A threonine near the end of a helix lies at the heart of this site, met by both the loops and the framework of the starting nanobody. The target is an acyl carrier protein from Streptomyces. Every structure and binding change described here is a computed prediction, with no experiment behind it.

Target sequence: MATTASHLIEILSHKFDLGDHITPTTPFTDLDLDSLVLVELAVILSRTYGVPVDESELAEAGTVDEVVALLATKRTAAA

Starting nanobody: QVQLVETGGGLVQAGGSLRLSCVASGGTSGIIDQGWFRQAPGKERDFVAGILVRSGVTYYQDSVKGRFTISRDNAKNTVYLQMNSLKPEDTAVYYCKAVLRLSDYYSDADEVWGRGTLVTVSS

Computed backbone of the complex, before any changes:
């Protein structure tokens, strides 16, 4: 069953090749994310979820779980 | 059941300031994120500002950065929106929103909205 958290983990693990042991609470600092990856991730999330997101917000959120919370707050309503 | 009540709206001249409050009550321990939205007459409801409850990280719509500040008092379960340098285009009903850890994050069942407070900025 796909969730927003599992979708983000899939992107990090496979698109950015950051490992197979990422959890919703794994700190991004443990993943050695550079700013370019975060910029690309922000573009992907903005496009996919229809809300503006930038790399500083992702860096400050710091985990998949917190990014999912930020995305949920920014949207107005589900269809 | 979580309930949100906004206060602090009113009439203010351009360049002025207002502070909005959003008091949460009920089962508030499940709240993971809070934010403010606004809806101007004839427009869709737009995101304004948010705050991650666990980390305290804040984030903003570009049009309000540097003018608005969101904050949270955890002891009071209250979120604030300090609005400075107000412009007529900030006129809207401002809504508080809370996101709860109950299910999938993009479900309407995970969200609670307040009833709104009107902010009018005159030129």
């Amino acid at each position: 069953m796909a969730t927003t958290a599992s979708h983000l983990i899939e992107i990090l693990s496979h698109k950015f090749d950051l490992g197979d042991h990422i959890t919703p609470t794994t700190p991004f600092t443990d993943l050695d994310l550079d700013s370019l990856v975060l910029v690309e991730l922000a573009v992907i999330l903005s496009r996919t979820y229809g809300v503006p997101v930038d790399e500083s917000e992702l860096a400050e959120a710091g985990t998949v779980d917190e990014v999912v919370a930020l995305l949920a707050t920014k949207r107005t309503a589900a269809a | 059941q979580v309930q949100l009540v906004e206060t602090g709206g009113g009439l203010v001249q351009a360049g002025g300031s207002l502070r909005l409050s959003c008091v949460a009550s009920g089962g508030t321990s499940g709240i993971i994120d809070q934010g403010w939205f606004r809806q101007a007459p004839g427009k869709e409801r737009d995101f304004v500002a948010g705050i991650l409850v666990r980390s305290g990280v804040t984030y903003y719509q570009d049009s309000v950065k540097g003018r608005f500040t969101i904050s949270r008092d955890n002891a009071k379960n209250t979120v604030y929106l300090q609005m400075n340098s107000l412009k007529p285009e900030d006129t809207a009903v401002y809504y508080c929103k809370a996101v709860l850890r109950l299910s999938d994050y993009y479900s309407d069942a995970d969200e609670v909205w307040g009833r709104g407070t009107l902010v009018t900025v005159s030129s």

Numbering runs sequentially along each chain, not by an antibody scheme. The threonine is the target's T73, with acidic E57, E60, D65 and E66 before it and basic K74 and R75 after it. All mutations are in the binder.

## D104F and Y105I

Problem: What happens when CDR3 takes the hydrophobic mutations D104F and Y105I?

Solution: The mutant scores below the starting design. Originally, D104 only brushes the target's A2, T3 and T4, and Y105 has no lasting contact. The mutant cannot be placed reliably on the target, so contacts do not explain the drop.

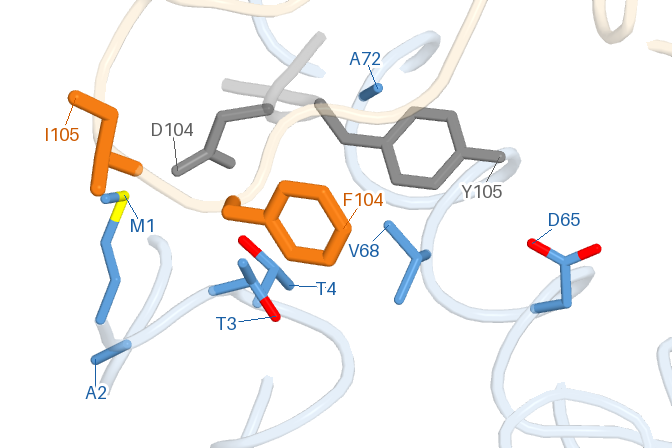
D104F and Y105I laid onto the earlier pose near target A2, T3 and T4, with old side chains gray, new ones orange and target residues blue. Each close-up shows one of several predicted models, with close polar atoms joined by dashes; a bond that most other predictions lack is treated as absent in the text.

## Y59W and E111Q

Problem: How does the start respond to Y59W in CDR2 with E111Q in CDR3?

Solution: Predicted affinity is lower. Y59 originally rests against the target's E57, L70, T73 and K74, while E111 grazes its R75. Tryptophan adds bulk and glutamine removes a charge, but the mutant's pose is uncertain and neither can be singled out.

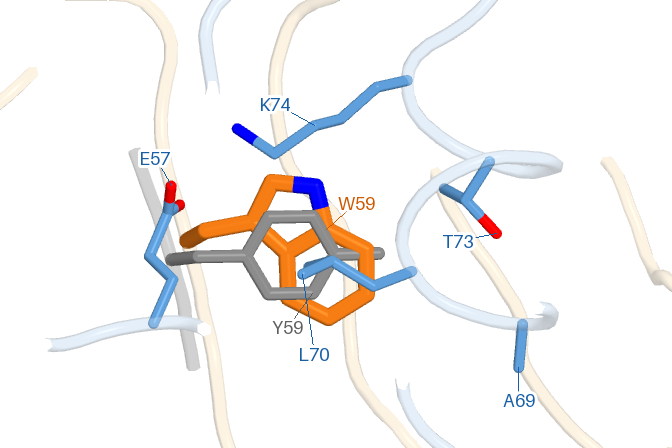
Y59W beside target E57, L70, T73 and K74.

## V57S

Problem: What does a small polar side chain, V57S, do in CDR2?

Solution: It is predicted to destabilize the complex. The valine lies against the target's E60. Serine offers less nonpolar surface, but with no dependable pose the cause remains open.

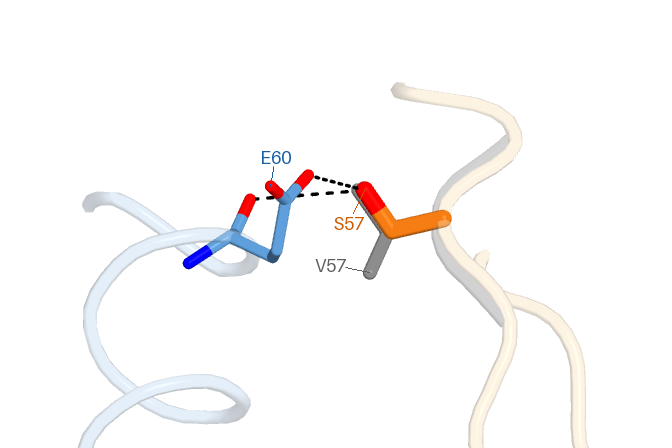
V57S next to target E60.

## V57A and A109V

Problem: What about V57A, paired with A109V in CDR3?

Solution: The modelled interface improves, and both mutations carry forward. A57 keeps only a light touch on the target's E60, while V109 just reaches its V68, A72 and R75, where alanine had no stable contact. The binder's Y105 also settles against target P24 and T25. Closer CDR3 packing may help, though the two mutations are not tested separately.

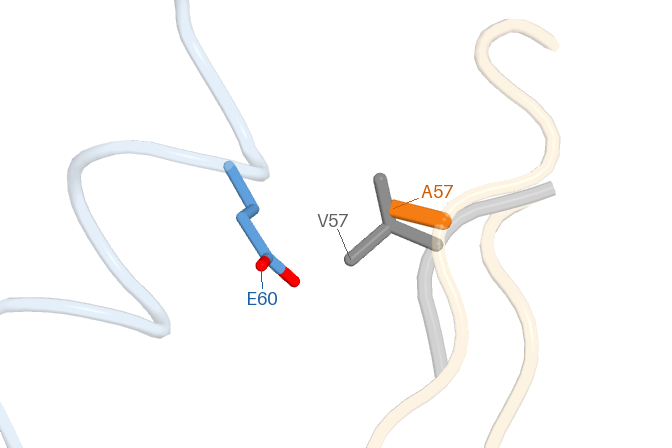
V57A next to target E60.

## D33A

Problem: How does trimming a CDR1 aspartate, D33A, affect the best design so far?

Solution: The mutant scores above it, and D33A stays. The aspartate contacts the target's A69 and T73, hydrogen bonding to T73 and the L70 backbone, whereas alanine only skims A69 and T73. Elsewhere, the binder's F47 reaches target T73 and its S55 bonds to target E66. Burying a carboxylate may cost more than its hydrogen bonds repay.

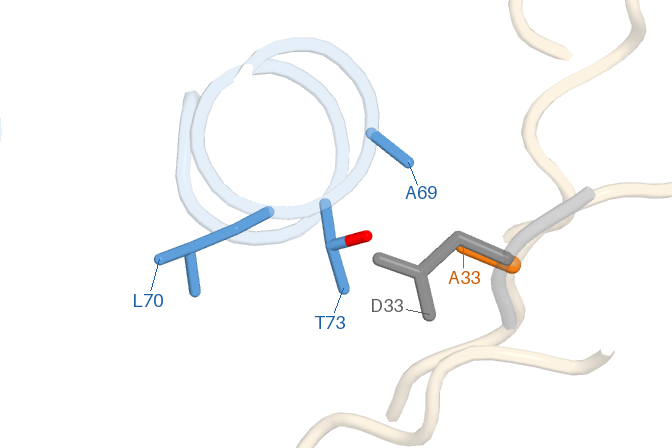
D33A facing target A69, L70 and T73.

## S55D and E111L

Problem: What follows from S55D in CDR2 together with E111L?

Solution: The modelled interface deteriorates. S55 hydrogen bonds to the target's E66, but D55 puts a like charge beside it. L111 touches target T76, A77 and A78, giving up the salt bridge that E111 now makes with R75. Either the repulsion or the lost bridge could be responsible.

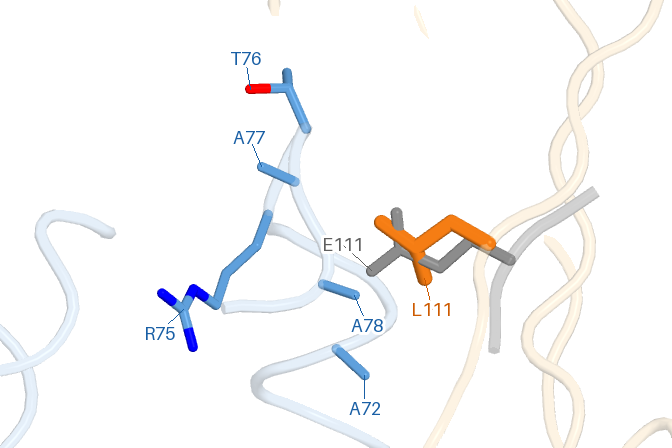
E111L near target R75, T76, A77 and A78.

## S55V

Problem: How does a nonpolar side chain, S55V, fare in CDR2?

Solution: Predicted affinity is higher, making this the best design so far. Valine leans on the target's E66 in place of serine's hydrogen bond. The binder's F37 and V99 regain target T73 and its L52 regains A61, although R54 loses a salt bridge to target D65. Snugger packing appears to outweigh the polar contacts given up.

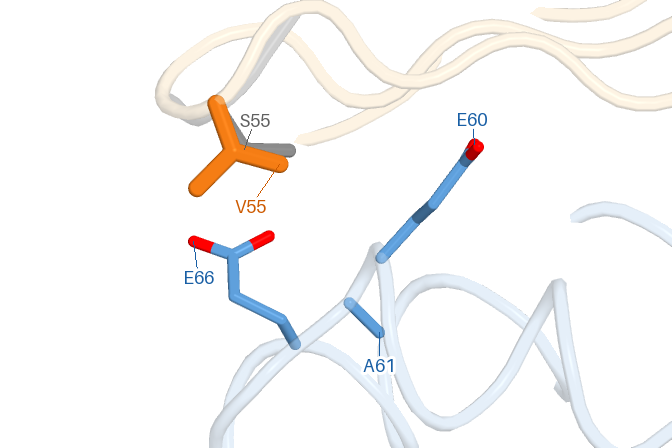
V55 from the S55V mutation near target E60, A61 and E66.

## Y59K

Problem: What does a positive charge, Y59K, do near the target's E57?

Solution: This mutant scores far below the best design so far. Tyrosine lies against the target's E57, L70 and K74. Lysine forms salt bridges with target D54 and E57, but leaves L70 and approaches the like charge of K74. The bridges apparently cannot replace the ring's packing.

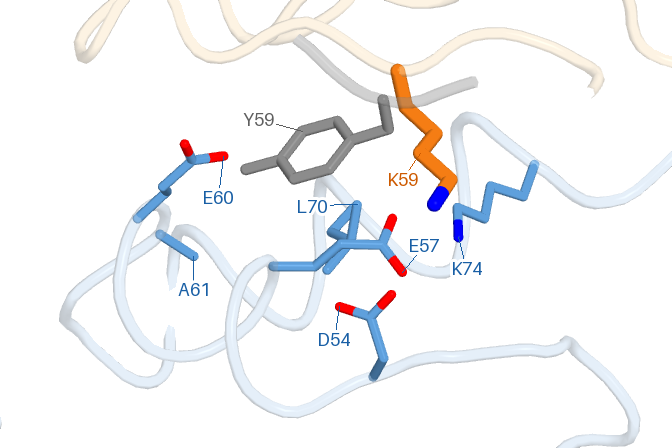
Y59K among target D54, E57, L70 and K74.

## Y59R

Problem: How does arginine, Y59R, behave in the same place?

Solution: The mutation is predicted to destabilize the complex. Arginine bridges to the target's E57 and keeps contact with K74, but it too loses L70 and brings positive charges together. A neutral ring seems better suited to this mix of charged and nonpolar neighbours.

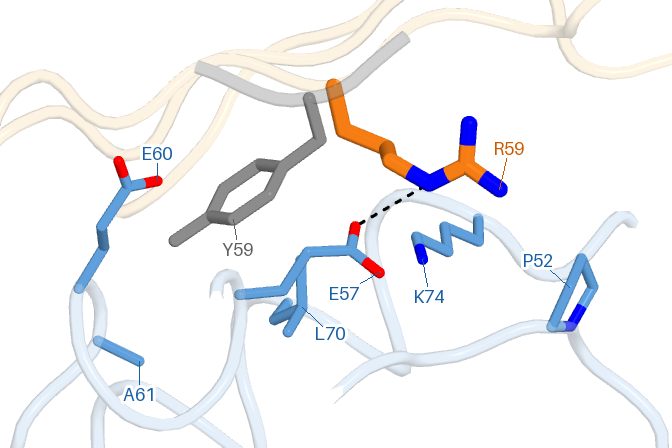
Y59R among target E57, L70 and K74.

## L52H

Problem: What is the effect of L52H in CDR2?

Solution: The modelled interface deteriorates sharply. Leucine covers the target's A61, A69 and L70. Histidine retains L70 and hydrogen bonds to E66, but lets go of both alanines. A polar ring is probably a poor match for this hydrophobic patch.

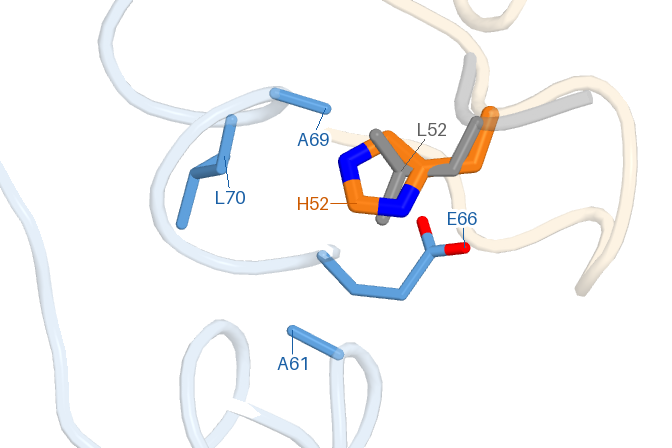
L52H near target A61, E66, A69 and L70.

## R54H

Problem: What changes with R54H, also in CDR2?

Solution: Predicted affinity is essentially unchanged, and R54 stays. Arginine lies along the target's E66 and forms a salt bridge with it, while histidine hardly reaches it. That bridge seems to contribute little overall.

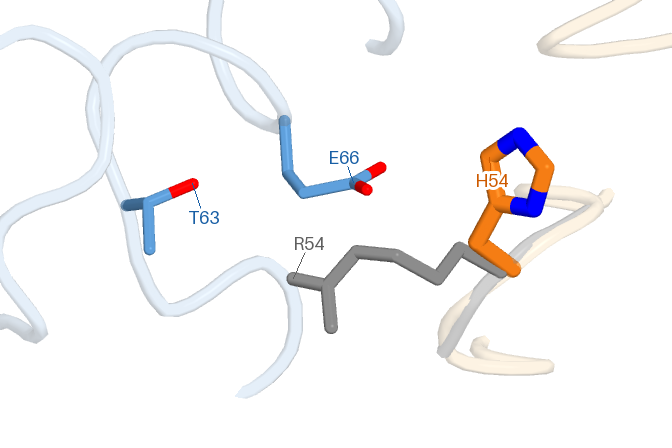
R54H near target T63 and E66.

## K97Y

Problem: How does an aromatic residue, K97Y, sit at the base of CDR3?

Solution: Predicted affinity is much lower. Lysine hydrogen bonds to the target's backbone at A72, T73 and R75; tyrosine touches T73 and keeps only the bond there. The salt bridge from binder E111 to target R75 also disappears. Carbonyls at a helix end favor a positive charge, which may be what tyrosine lacks.

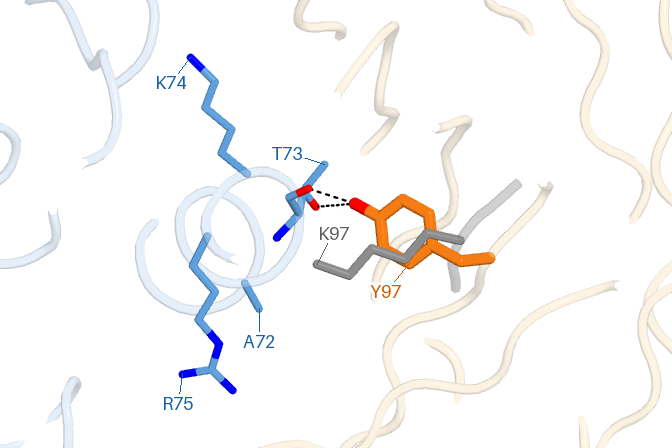
K97Y beside target A72, T73, K74 and R75.

## I32V, S103R and S107E

Problem: What comes of I32V in CDR1 with S103R and S107E in CDR3?

Solution: Together they are predicted to stabilize the complex, and all carry forward. V32 has less contact with the target's A69 than isoleucine, position 103 remains out of regular contact, and E107 grazes target T3 where serine grazed T3 and A5. The gains lie elsewhere: binder R101 bonds to the target's D65 backbone, and binder Y106 meets target I9 and bonds to T3 through its own backbone. CDR3 may be better seated, but no single mutation can be credited.

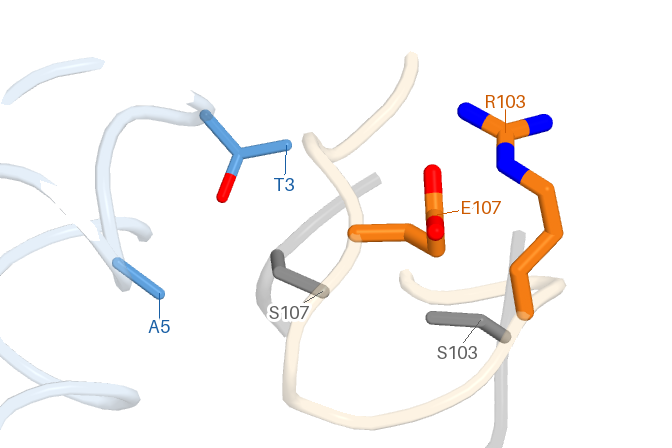
S107E and S103R, shown with target T3 and A5.

## K97S

Problem: What does a short polar residue, K97S, do at the base of CDR3?

Solution: The mutant scores below the best design so far. Lysine's bonds to the target's A72 and R75 backbone vanish, and serine finds no lasting partner. Binder E111 again loses its bridge to R75. With tyrosine also faring worse, both lysine's reach and its charge seem to matter.

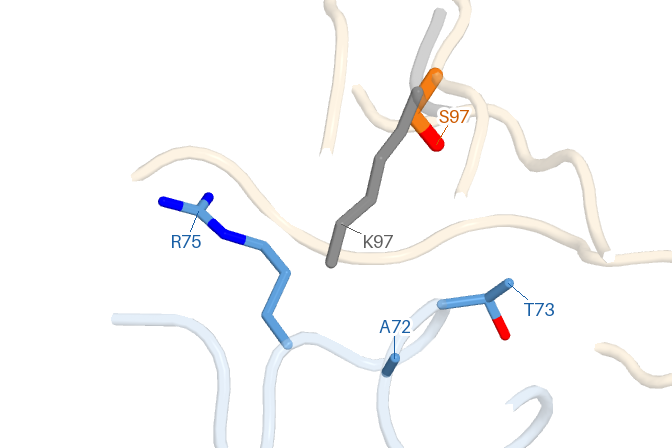
K97S near target A72, T73 and R75.

## Y59K in the updated design

Problem: How does Y59K behave with I32V, S103R and S107E in place?

Solution: Predicted affinity is again lower. Lysine bridges to the target's D54 and E57, but gives up tyrosine's contact with L70 and sits close to the positive K74. The same trade appears unfavorable in both backgrounds.

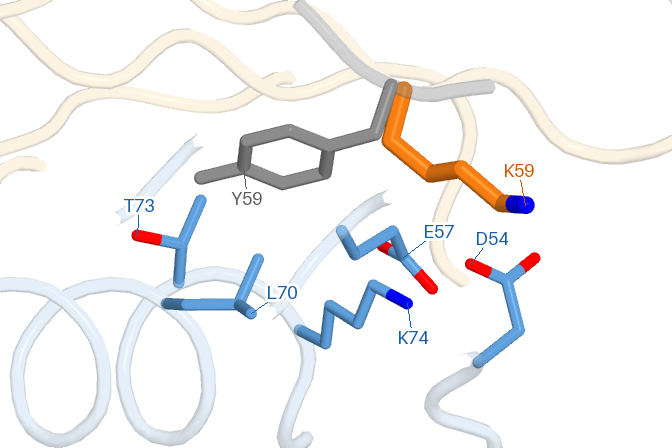
Y59K among target D54, E57, L70 and K74.

## R54Y, K97F and D108G

Problem: What results from combining R54Y, K97F and D108G?

Solution: The complex is predicted to be strongly destabilized. These mutations remove the side chains that bridge to the target's E66, bond to its A72 and R75 backbone, and engage its T3 and T4, respectively. No trustworthy pose emerges. The drop fits the other replacements of K97, but the blame cannot be divided.

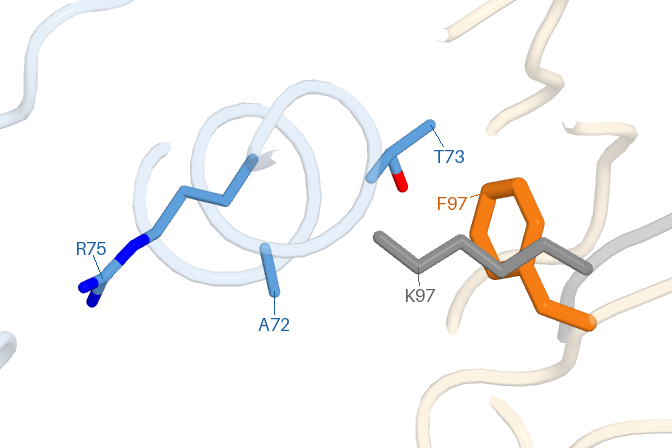
K97F beside target A72, T73 and R75.

## What this target wants

The best design overall carries I32V, D33A, S55V, V57A, S103R, S107E and A109V. It scores far above the start, with a confidently modelled interface.

Final nanobody: QVQLVETGGGLVQAGGSLRLSCVASGGTSGIVAQGWFRQAPGKERDFVAGILVRVGATYYQDSVKGRFTISRDNAKNTVYLQMNSLKPEDTAVYYCKAVLRLRDYYEDVDEVWGRGTLVTVSS

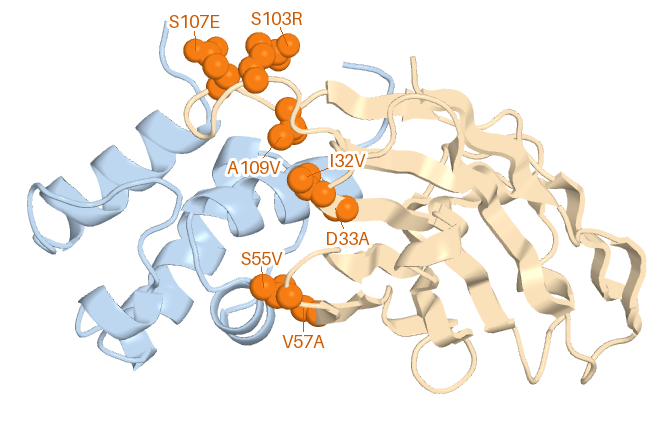
The final complex, with the target pale blue, the binder pale orange and side chains that differ from the start as orange spheres.

The predictions favor mostly uncharged binder side chains along the target's helical face: leucine at 52 over A61, A69 and L70, tyrosine at 59 across E57, L70 and K74, valine at 55 against E66, and alanine at 33 near A69 and T73. The binder's F37, F47 and V99, never varied, surround target T73.

Charge is favored at the helix end, where binder K97 bonds to the backbone and binder E111 pairs with target R75. Further CDR3 contacts come from Y105, Y106, D108 and V109, though their separate worth is untested. Position 54 tolerates histidine.

The predictions argue against a positive charge at binder position 59, histidine at 52, aspartate at 33, serine at 57 and every replacement tried for K97. Aspartate at 55 is also suspect, though tested only in a pair. On this target, they do not favor giving up nonpolar packing to gain a salt bridge or hydrogen bond.